# Shaping a minibinder's interface with a DUF1090 protein

The target is a DUF1090 domain-containing protein from Enterobacteriaceae, and its designed partner is a helical minibinder of 63 residues.

Target sequence: MNKSTYVLAGIVALVPFFSARAATGCEAKRQEIKQQINLAQSYGNEHRVVGLQKALSELNANCTDDRLRLEREADVRKKEQKVEERRQELAEAKADGREDKIRKKQEKLEEAQDELTEAKNILNK

Starting binder sequence: QSLVEAILEATGGNFDAAFEALLEHFEREIRESKDEGPMSIFDRYLASINEFDAKYAEYEAQQ

Co-folded model of the target and the binder:
């Protein structure tokens, strides 16, 4: 008789301790793709299902949290260098005094700053 | 011009042919990336899939 048994009473005590933390890194990417696959299947979007299934396969083959972190950190550093380059170009345009150049360099600086913000936002996702 | 737009133009607006060309493009790019930078290629692939879906939905809405 297997009435010794029921793990059921023990399990009830443990259920409230499920982590509420959102997944991050490679696991977050896997969960996002799996959710999108399920949604695409429910709408019958065959191109999307095939494309997302390939994405999941490539993610599983290539993603580790260490590699993902290193690539994201390298991207932040690259974007920081670009912002600094744009700041120098703007300073040169201001020293030259040409209003059309100043406006164009300010726009390029703003674009680079937006890209840096995006790269930093990605770091912990 | 995005990659999706270029491929659609090259296939004469044939969405099935464009999709296959898009998949082949990224399969080759990931394969040739070695160990450096595959996650950025992966992210660009996902963005291209989303753009393709938007173009396809727009096309279907007008048929």
């Amino acid at each position: 008789m297997n009435k010794s048994t029921y793990v059921l009473a023990g399990i009830v005590a443990l259920v409230p301790f499920f982590s509420a933390r959102a997944a991050t890194g490679c696991e977050a990417k896997r969960q996002e793709i799996k959710q999108q696959i399920n949604l695409a299947q429910s709408y019958g979007n065959e191109h999307r299902v095939v494309g997302l299934q390939k994405a999941l396969s490539e993610l599983n083959a290539n993603c580790t949290d260490d590699r993902l972190r290193l690539e994201r950190e390298a991207d932040v550093r690259k974007k920081e260098q670009k912002v600094e380059e744009r700041r120098q170009e703007l300073a040169e345009a201001k020293a030259d005094g040409r209003e059309d150049k100043i406006r164009k360099k300010q726009e390029k600086l703003e674009e680079a700053q937006d890209e840096l913000t995006e790269a930093k936002n990605i770091l912990n996702k | 011009q995005s990659l999706v737009e270029a491929i659609l133009e090259a296939t004469g607006g044939n969405f099935d042919a464009a999709f296959e060309a898009l998949l082949e493009h990224f399969e080759r790019e990931i394969r040739e990336s070695k160990d450096e930078g595959p996650m950025s290629i992966f992210d660009r692939y996902l963005a291209s899939i989303n753009e393709f879906d938007a173009k396809y939905a727009e096309y279907e809405a007008q048929q």

The site is mostly helical. It runs from the target's His47 and Arg48, past Gly51, Leu52, Lys54 and Ala55, to Glu58, Leu59, Asn62 and Cys63, with Lys29, Leu68 and Glu71 also contributing. The binder meets this surface with its second and third helices.

All structures and binding effects described here are computed, and none has been tested by experiment. Each mutant is made from, and compared with, the best design so far, called the reference. At first this is the starting binder.

## The middle of the site

L23S replaces a leucine on the binder's second helix that only brushes the target's Val50, Gly51 and Lys54. Predicted binding under L23S is essentially preserved. Ser23 rests against target Lys54, whose salt bridge passes from binder Glu27 to Glu20, while binder Glu27 and Ile30 pick up target Glu58 and Asn62, respectively. The neighbors seem able to absorb the change, and the reference stays as it is.

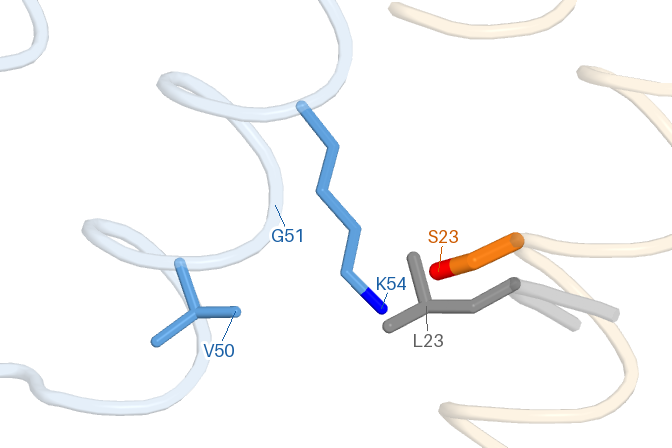
L23S beside target Val50, Gly51 and Lys54, with the old side chain gray, the new one orange and target residues blue, as in all close-ups. Only one of the repeated predictions is pictured each time, with dashes for its possible hydrogen bonds; only those that persist from model to model count as bonds in the text.

L46W puts tryptophan on the third helix in place of a leucine that lightly touches target Leu52 and Ala55. When L46W is modeled, the complex is strongly destabilized. No reliable bound arrangement emerges, perhaps because the large indole ring cannot fit between the helices. A light contact need not mean spare room, and Leu46 stays.

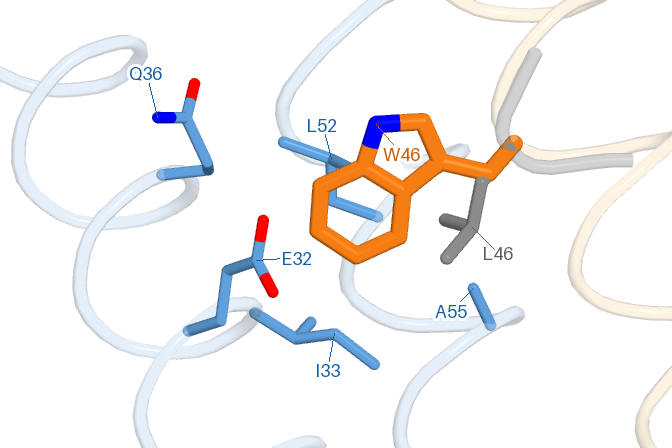
L46W with target Glu32, Ile33, Gln36, Leu52 and Ala55.

## Salt bridges along the third helix

D43Y exchanges the aspartate that pairs with target Lys29 for tyrosine. Predicted affinity falls far below that of the reference. The mutant cannot be placed on the target with confidence. Tyrosine is both neutral and bulky, so the lost salt bridge, crowding or both could be responsible.

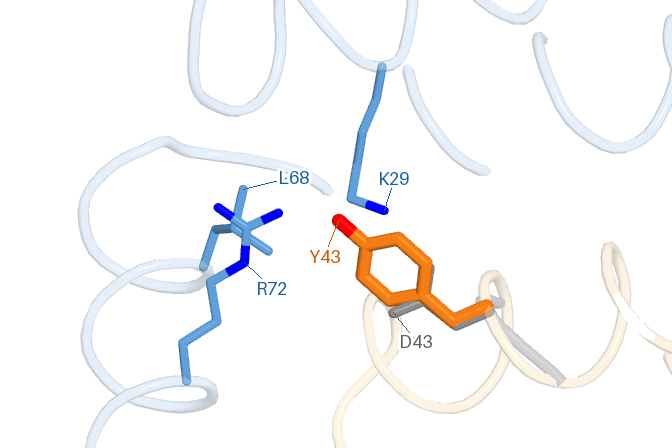
D43Y laid onto the reference's pose, with target Lys29, Leu68 and Arg72.

D53T alters another binder aspartate, one that lies against target Arg48 and forms a salt bridge with it. Binding under D53T is predicted to be impaired. Thr53 makes a hydrogen bond to target Gln36 instead, and contacts shift elsewhere: binder Phe19, for example, leaves target His47 and Val50 for Leu52. The charge pair probably helps hold the binder in register. Both aspartates are kept.

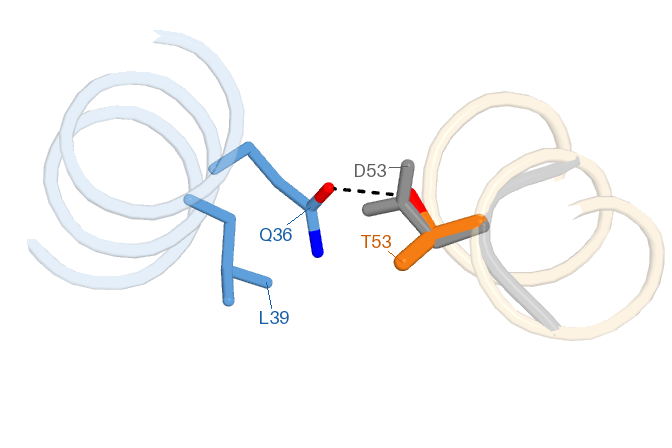
D53T near target Gln36 and Leu39, with the old binder laid onto the new pose.

## The start of the third helix

P38Q and Y45T come together. Binder Pro38 leans on target Arg67, while binder Tyr45 covers target Gly51 and Ala55 and hydrogen-bonds to the Gly51 backbone. With both replacements modeled, the complex is destabilized, and its geometry is too uncertain to assign new contacts. Threonine lacks tyrosine's reach, and losing proline may loosen the start of the helix, but the two effects cannot be separated. Neither replacement is carried forward.

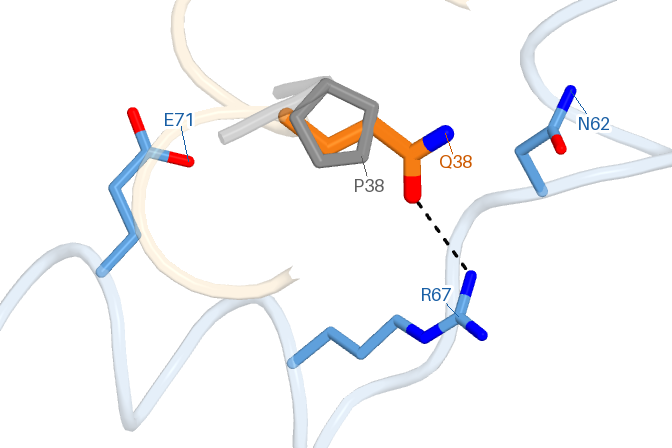
P38Q with target Asn62, Arg67 and Glu71.

M39H replaces a methionine that nestles against target Cys63, Leu68 and Glu71 and makes a backbone hydrogen bond with Glu71. Expected affinity is diminished relative to the reference. His39 keeps all of these contacts and adds target Arg67, so the contacts alone do not explain the loss. A flexible, nonpolar chain may fit this patch better than a rigid, polar ring, and Met39 remains.

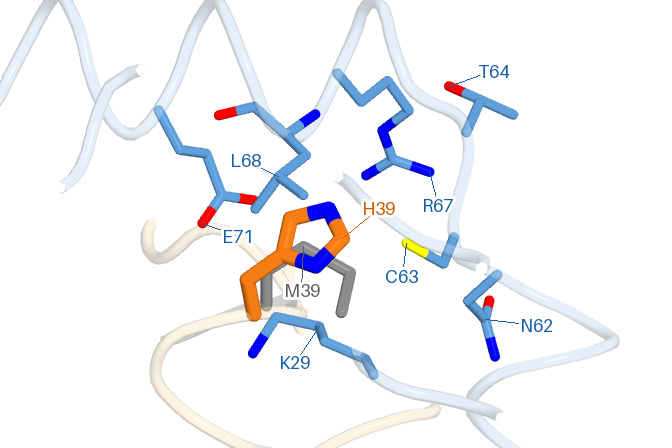
M39H among target residues including Cys63, Arg67, Leu68 and Glu71.

## The target helix from Gly51 to Glu58

I49L swaps isoleucine for its isomer at a binder position that grazes target Arg48 and Gly51. Predicted binding under I49L is improved. Leu49 settles against target Gly51 and Leu52. Glycine has no side chain and leaves a shallow hollow on a helix, which leucine, branching one carbon farther from the backbone, plausibly fills better. Leucine also tends to favor helices more than isoleucine does. This mutant becomes the reference.

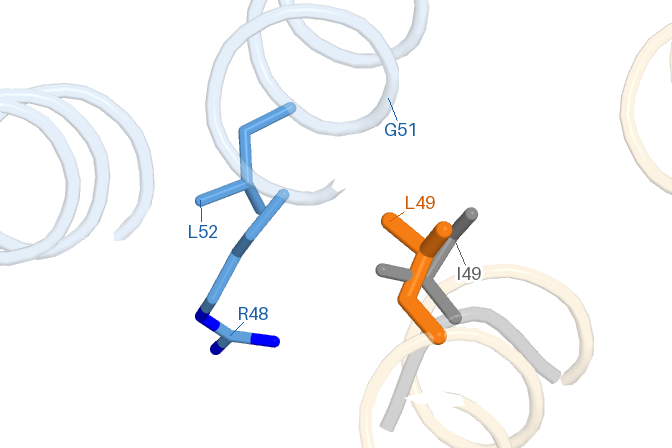
I49L with target Arg48, Gly51 and Leu52.

F26M removes a ring on the binder's second helix that lies across target Lys54 and Glu58. When F26M is modeled, the stability of the complex is largely unaffected. Met26 finds no lasting contact with the target, and binder Tyr45 loses its packing against target Gly51. The ring's contact with these flexible, charged side chains seems to be worth little. The reference is unchanged.

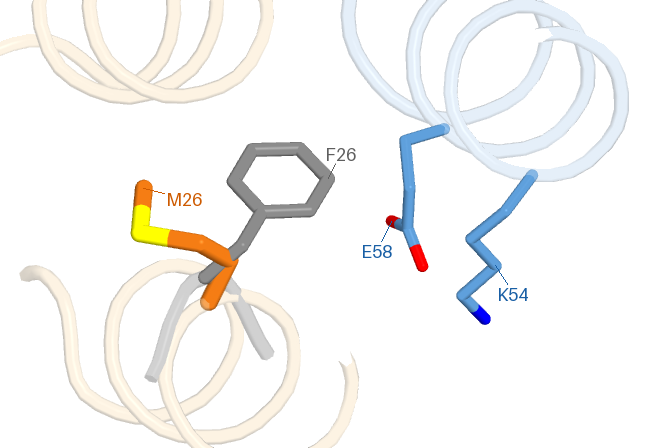
F26M with target Lys54 and Glu58.

Y45R puts arginine in place of the tyrosine that covers target Gly51 and Ala55 and bonds to the Gly51 backbone. Computed affinity drops below that of the reference. Arg45 still touches target Ala55 and gains a salt bridge with target Glu58, but it neither covers nor bonds to Gly51. Exposed charge pairs compete with water, so this one probably cannot repay the loss of a well-seated ring. Tyr45 is retained.

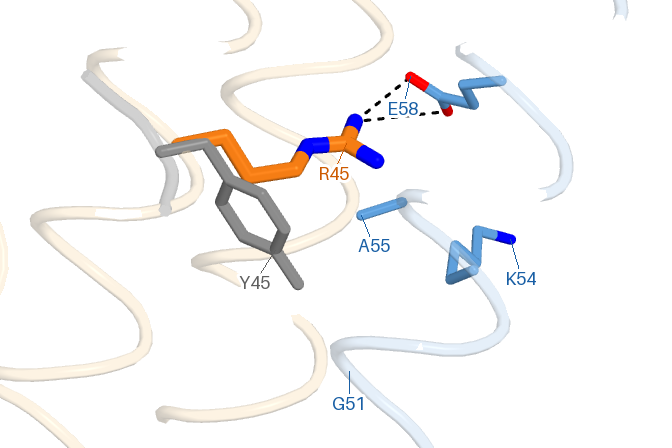
Y45R with target Gly51, Lys54, Ala55 and Glu58.

## The binder's tail and helical faces

Q62N shortens a glutamine near the binder's C-terminus that has no persistent contact with the target. Binding under Q62N is predicted to be about the same. Binder Asn62 likewise has no steady partner, as expected of a conservative change outside the interface, and the replacement is not adopted.

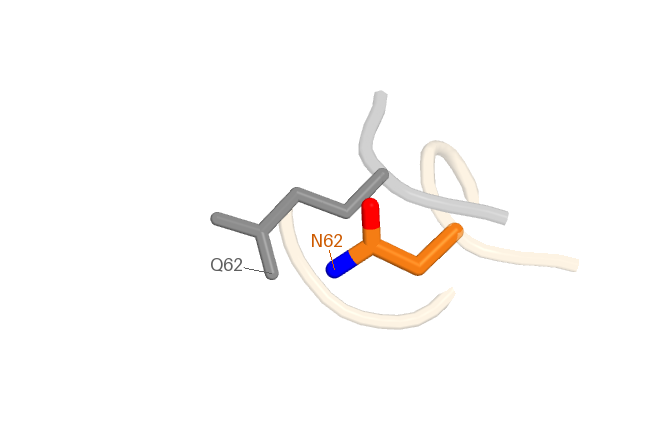
Q62N, with no target residue close enough to be drawn.

S40D and L49F are made together on the third helix, where Ser40 just reaches target Glu71 and Leu49 sits against target Gly51 and Leu52. When the pair is modeled, the complex is severely destabilized, and no dependable binding mode is found. Aspartate could be repelled by Glu71, and phenylalanine could be too large for the hollow at Gly51. Either might be enough, and both are set aside.

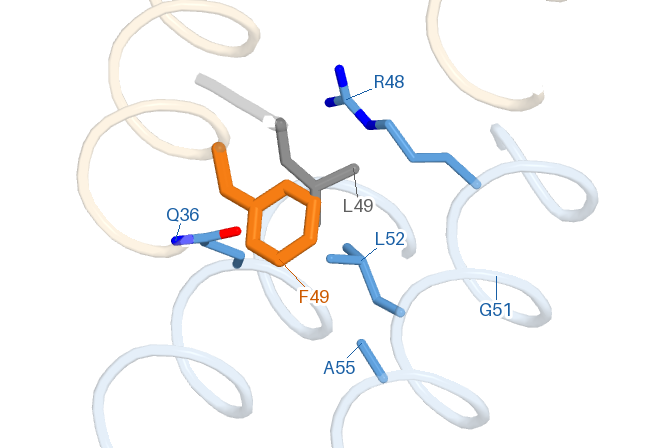
L49F with target Gln36, Arg48, Gly51, Leu52 and Ala55.

F26W enlarges the binder ring that rests on target Lys54 and Glu58. Predicted affinity stays near that of the reference. Trp26 holds no steady target contact. Elsewhere, binder Asp35 gains a backbone hydrogen bond with target Arg67, while binder Glu27 and Met39 lose some packing. Since methionine is also tolerated, position 26 appears permissive toward large nonpolar side chains. Phe26 stays.

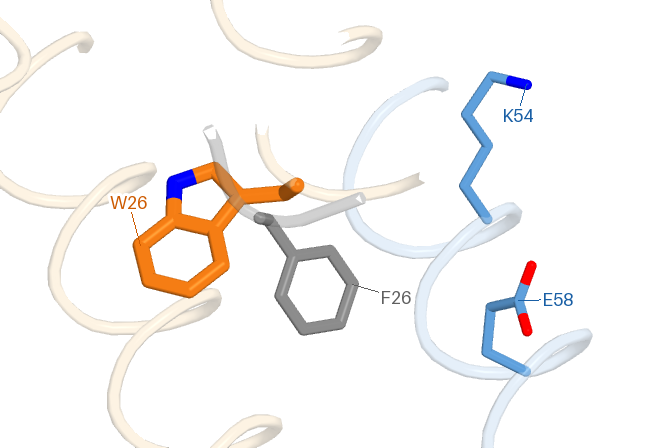
F26W with target Lys54 and Glu58.

## The patches around target His47 and Leu59

F52N trades a phenylalanine lying against target His47 for a small polar amide. Modeled binding under F52N is greatly impaired, and the binder's position on the target becomes uncertain. The broad aromatic surface probably supports the histidine ring in a way that asparagine cannot, and asparagine may also weaken the helix. Phe52 is kept.

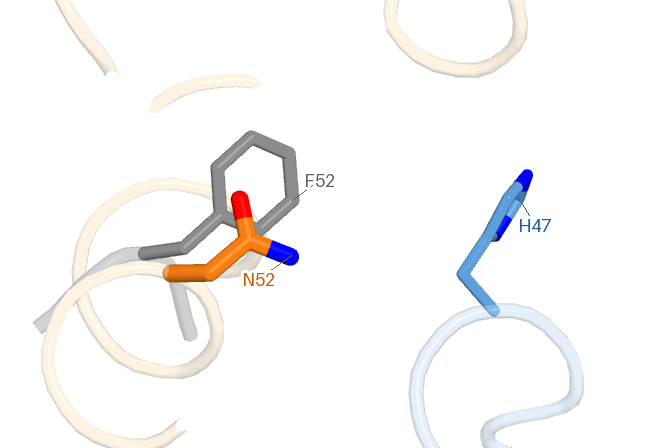
F52N with target His47.

F42L replaces another third-helix phenylalanine, which in the current reference touches target Leu59. When F42L is modeled, the complex is stabilized. Leu42 contacts both Ala55 and Leu59 of the target. Binder Phe19 also reaches target Gly51, binder Ser40 gains a backbone hydrogen bond with target Glu71, and binder Met39 trades target Lys29 for Asn62. Changes so widely spread suggest that the smaller side chain lets the whole binder seat more snugly. This mutant, carrying Leu42 and Leu49, becomes the reference.

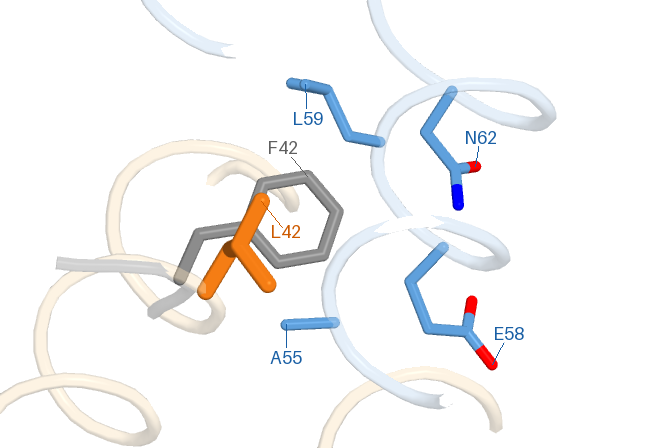
F42L with target Ala55, Glu58, Leu59 and Asn62.

F15T changes a second-helix phenylalanine that only skims target His47. Expected affinity is roughly retained. Thr15 makes the same glancing contact, which suggests that this ring, unlike that of binder Phe52, is peripheral to holding the histidine. The reference does not change.

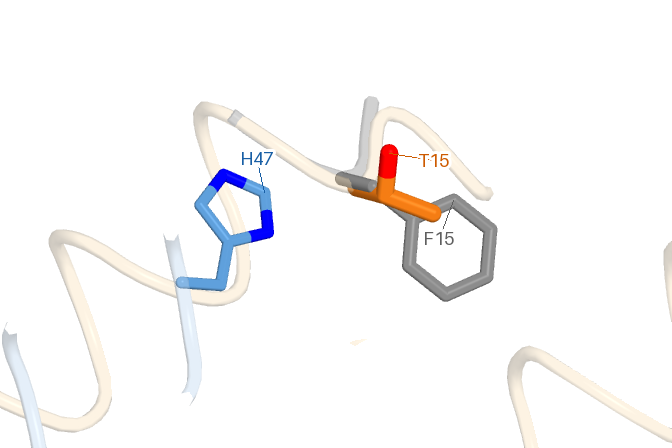
F15T with target His47.

I30A and P38F shrink one binder side chain and enlarge another. Ile30 rests on target Glu58, and Pro38 on target Asn62 and Arg67. Predicted binding under the pair is improved. Phe38 spreads across target Glu58, Leu59, Asn62 and Cys63 and makes a backbone hydrogen bond with Glu71, while Ala30 only grazes target Glu58 and Asn62. Binder Phe26 now reaches target Ala55.

There are possible costs: binder Glu27 comes close to the like-charged target Glu58, and binder Met39 gives up packing against target Asn62, Cys63 and Glu71 while regaining Lys29. The ring plausibly covers this patch better than proline, with alanine perhaps making room, but neither replacement is tested alone. Both are carried forward.

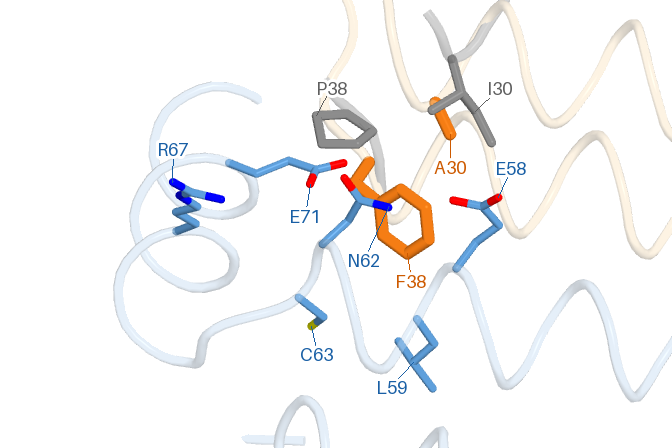
P38F and I30A with target Glu58, Leu59, Asn62, Cys63, Arg67 and Glu71.

## The interface as a whole

The best design of the series carries I30A, P38F, F42L and I49L. Its predicted binding is far better than that of the starting binder, and its interface is modeled with confidence.

Final binder sequence: QSLVEAILEATGGNFDAAFEALLEHFEREARESKDEGFMSILDRYLASLNEFDAKYAEYEAQQ

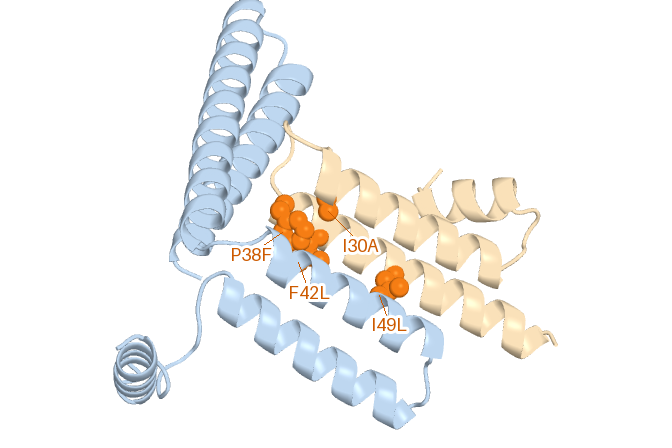
The final complex, with the target pale blue, the binder pale orange and the side chains that differ from the start as orange spheres.

The predictions favor a binder whose third helix lays closely fitted nonpolar side chains along the target from Gly51 to Cys63. Shape appears to matter more than bulk: leucine is preferred to phenylalanine at binder position 42 and to isoleucine at 49, while Phe38 is favored in combination with Ala30. Binder Met39 and Leu46 are best kept, along with Tyr45 over target Gly51 and Phe52 against target His47. Beside this strip, binder Asp43 and Asp53 supply the negative charges that match target Lys29 and Arg48.

The models disfavor tryptophan at binder position 46, histidine at 39, the neutral replacements tried for either aspartate, and polar substitutes for the rings at 45 and 52. They also disfavor S40D combined with L49F, and P38Q combined with Y45T. Binder positions 15, 23, 26 and 62 tolerate the replacements tried, with little predicted gain or loss.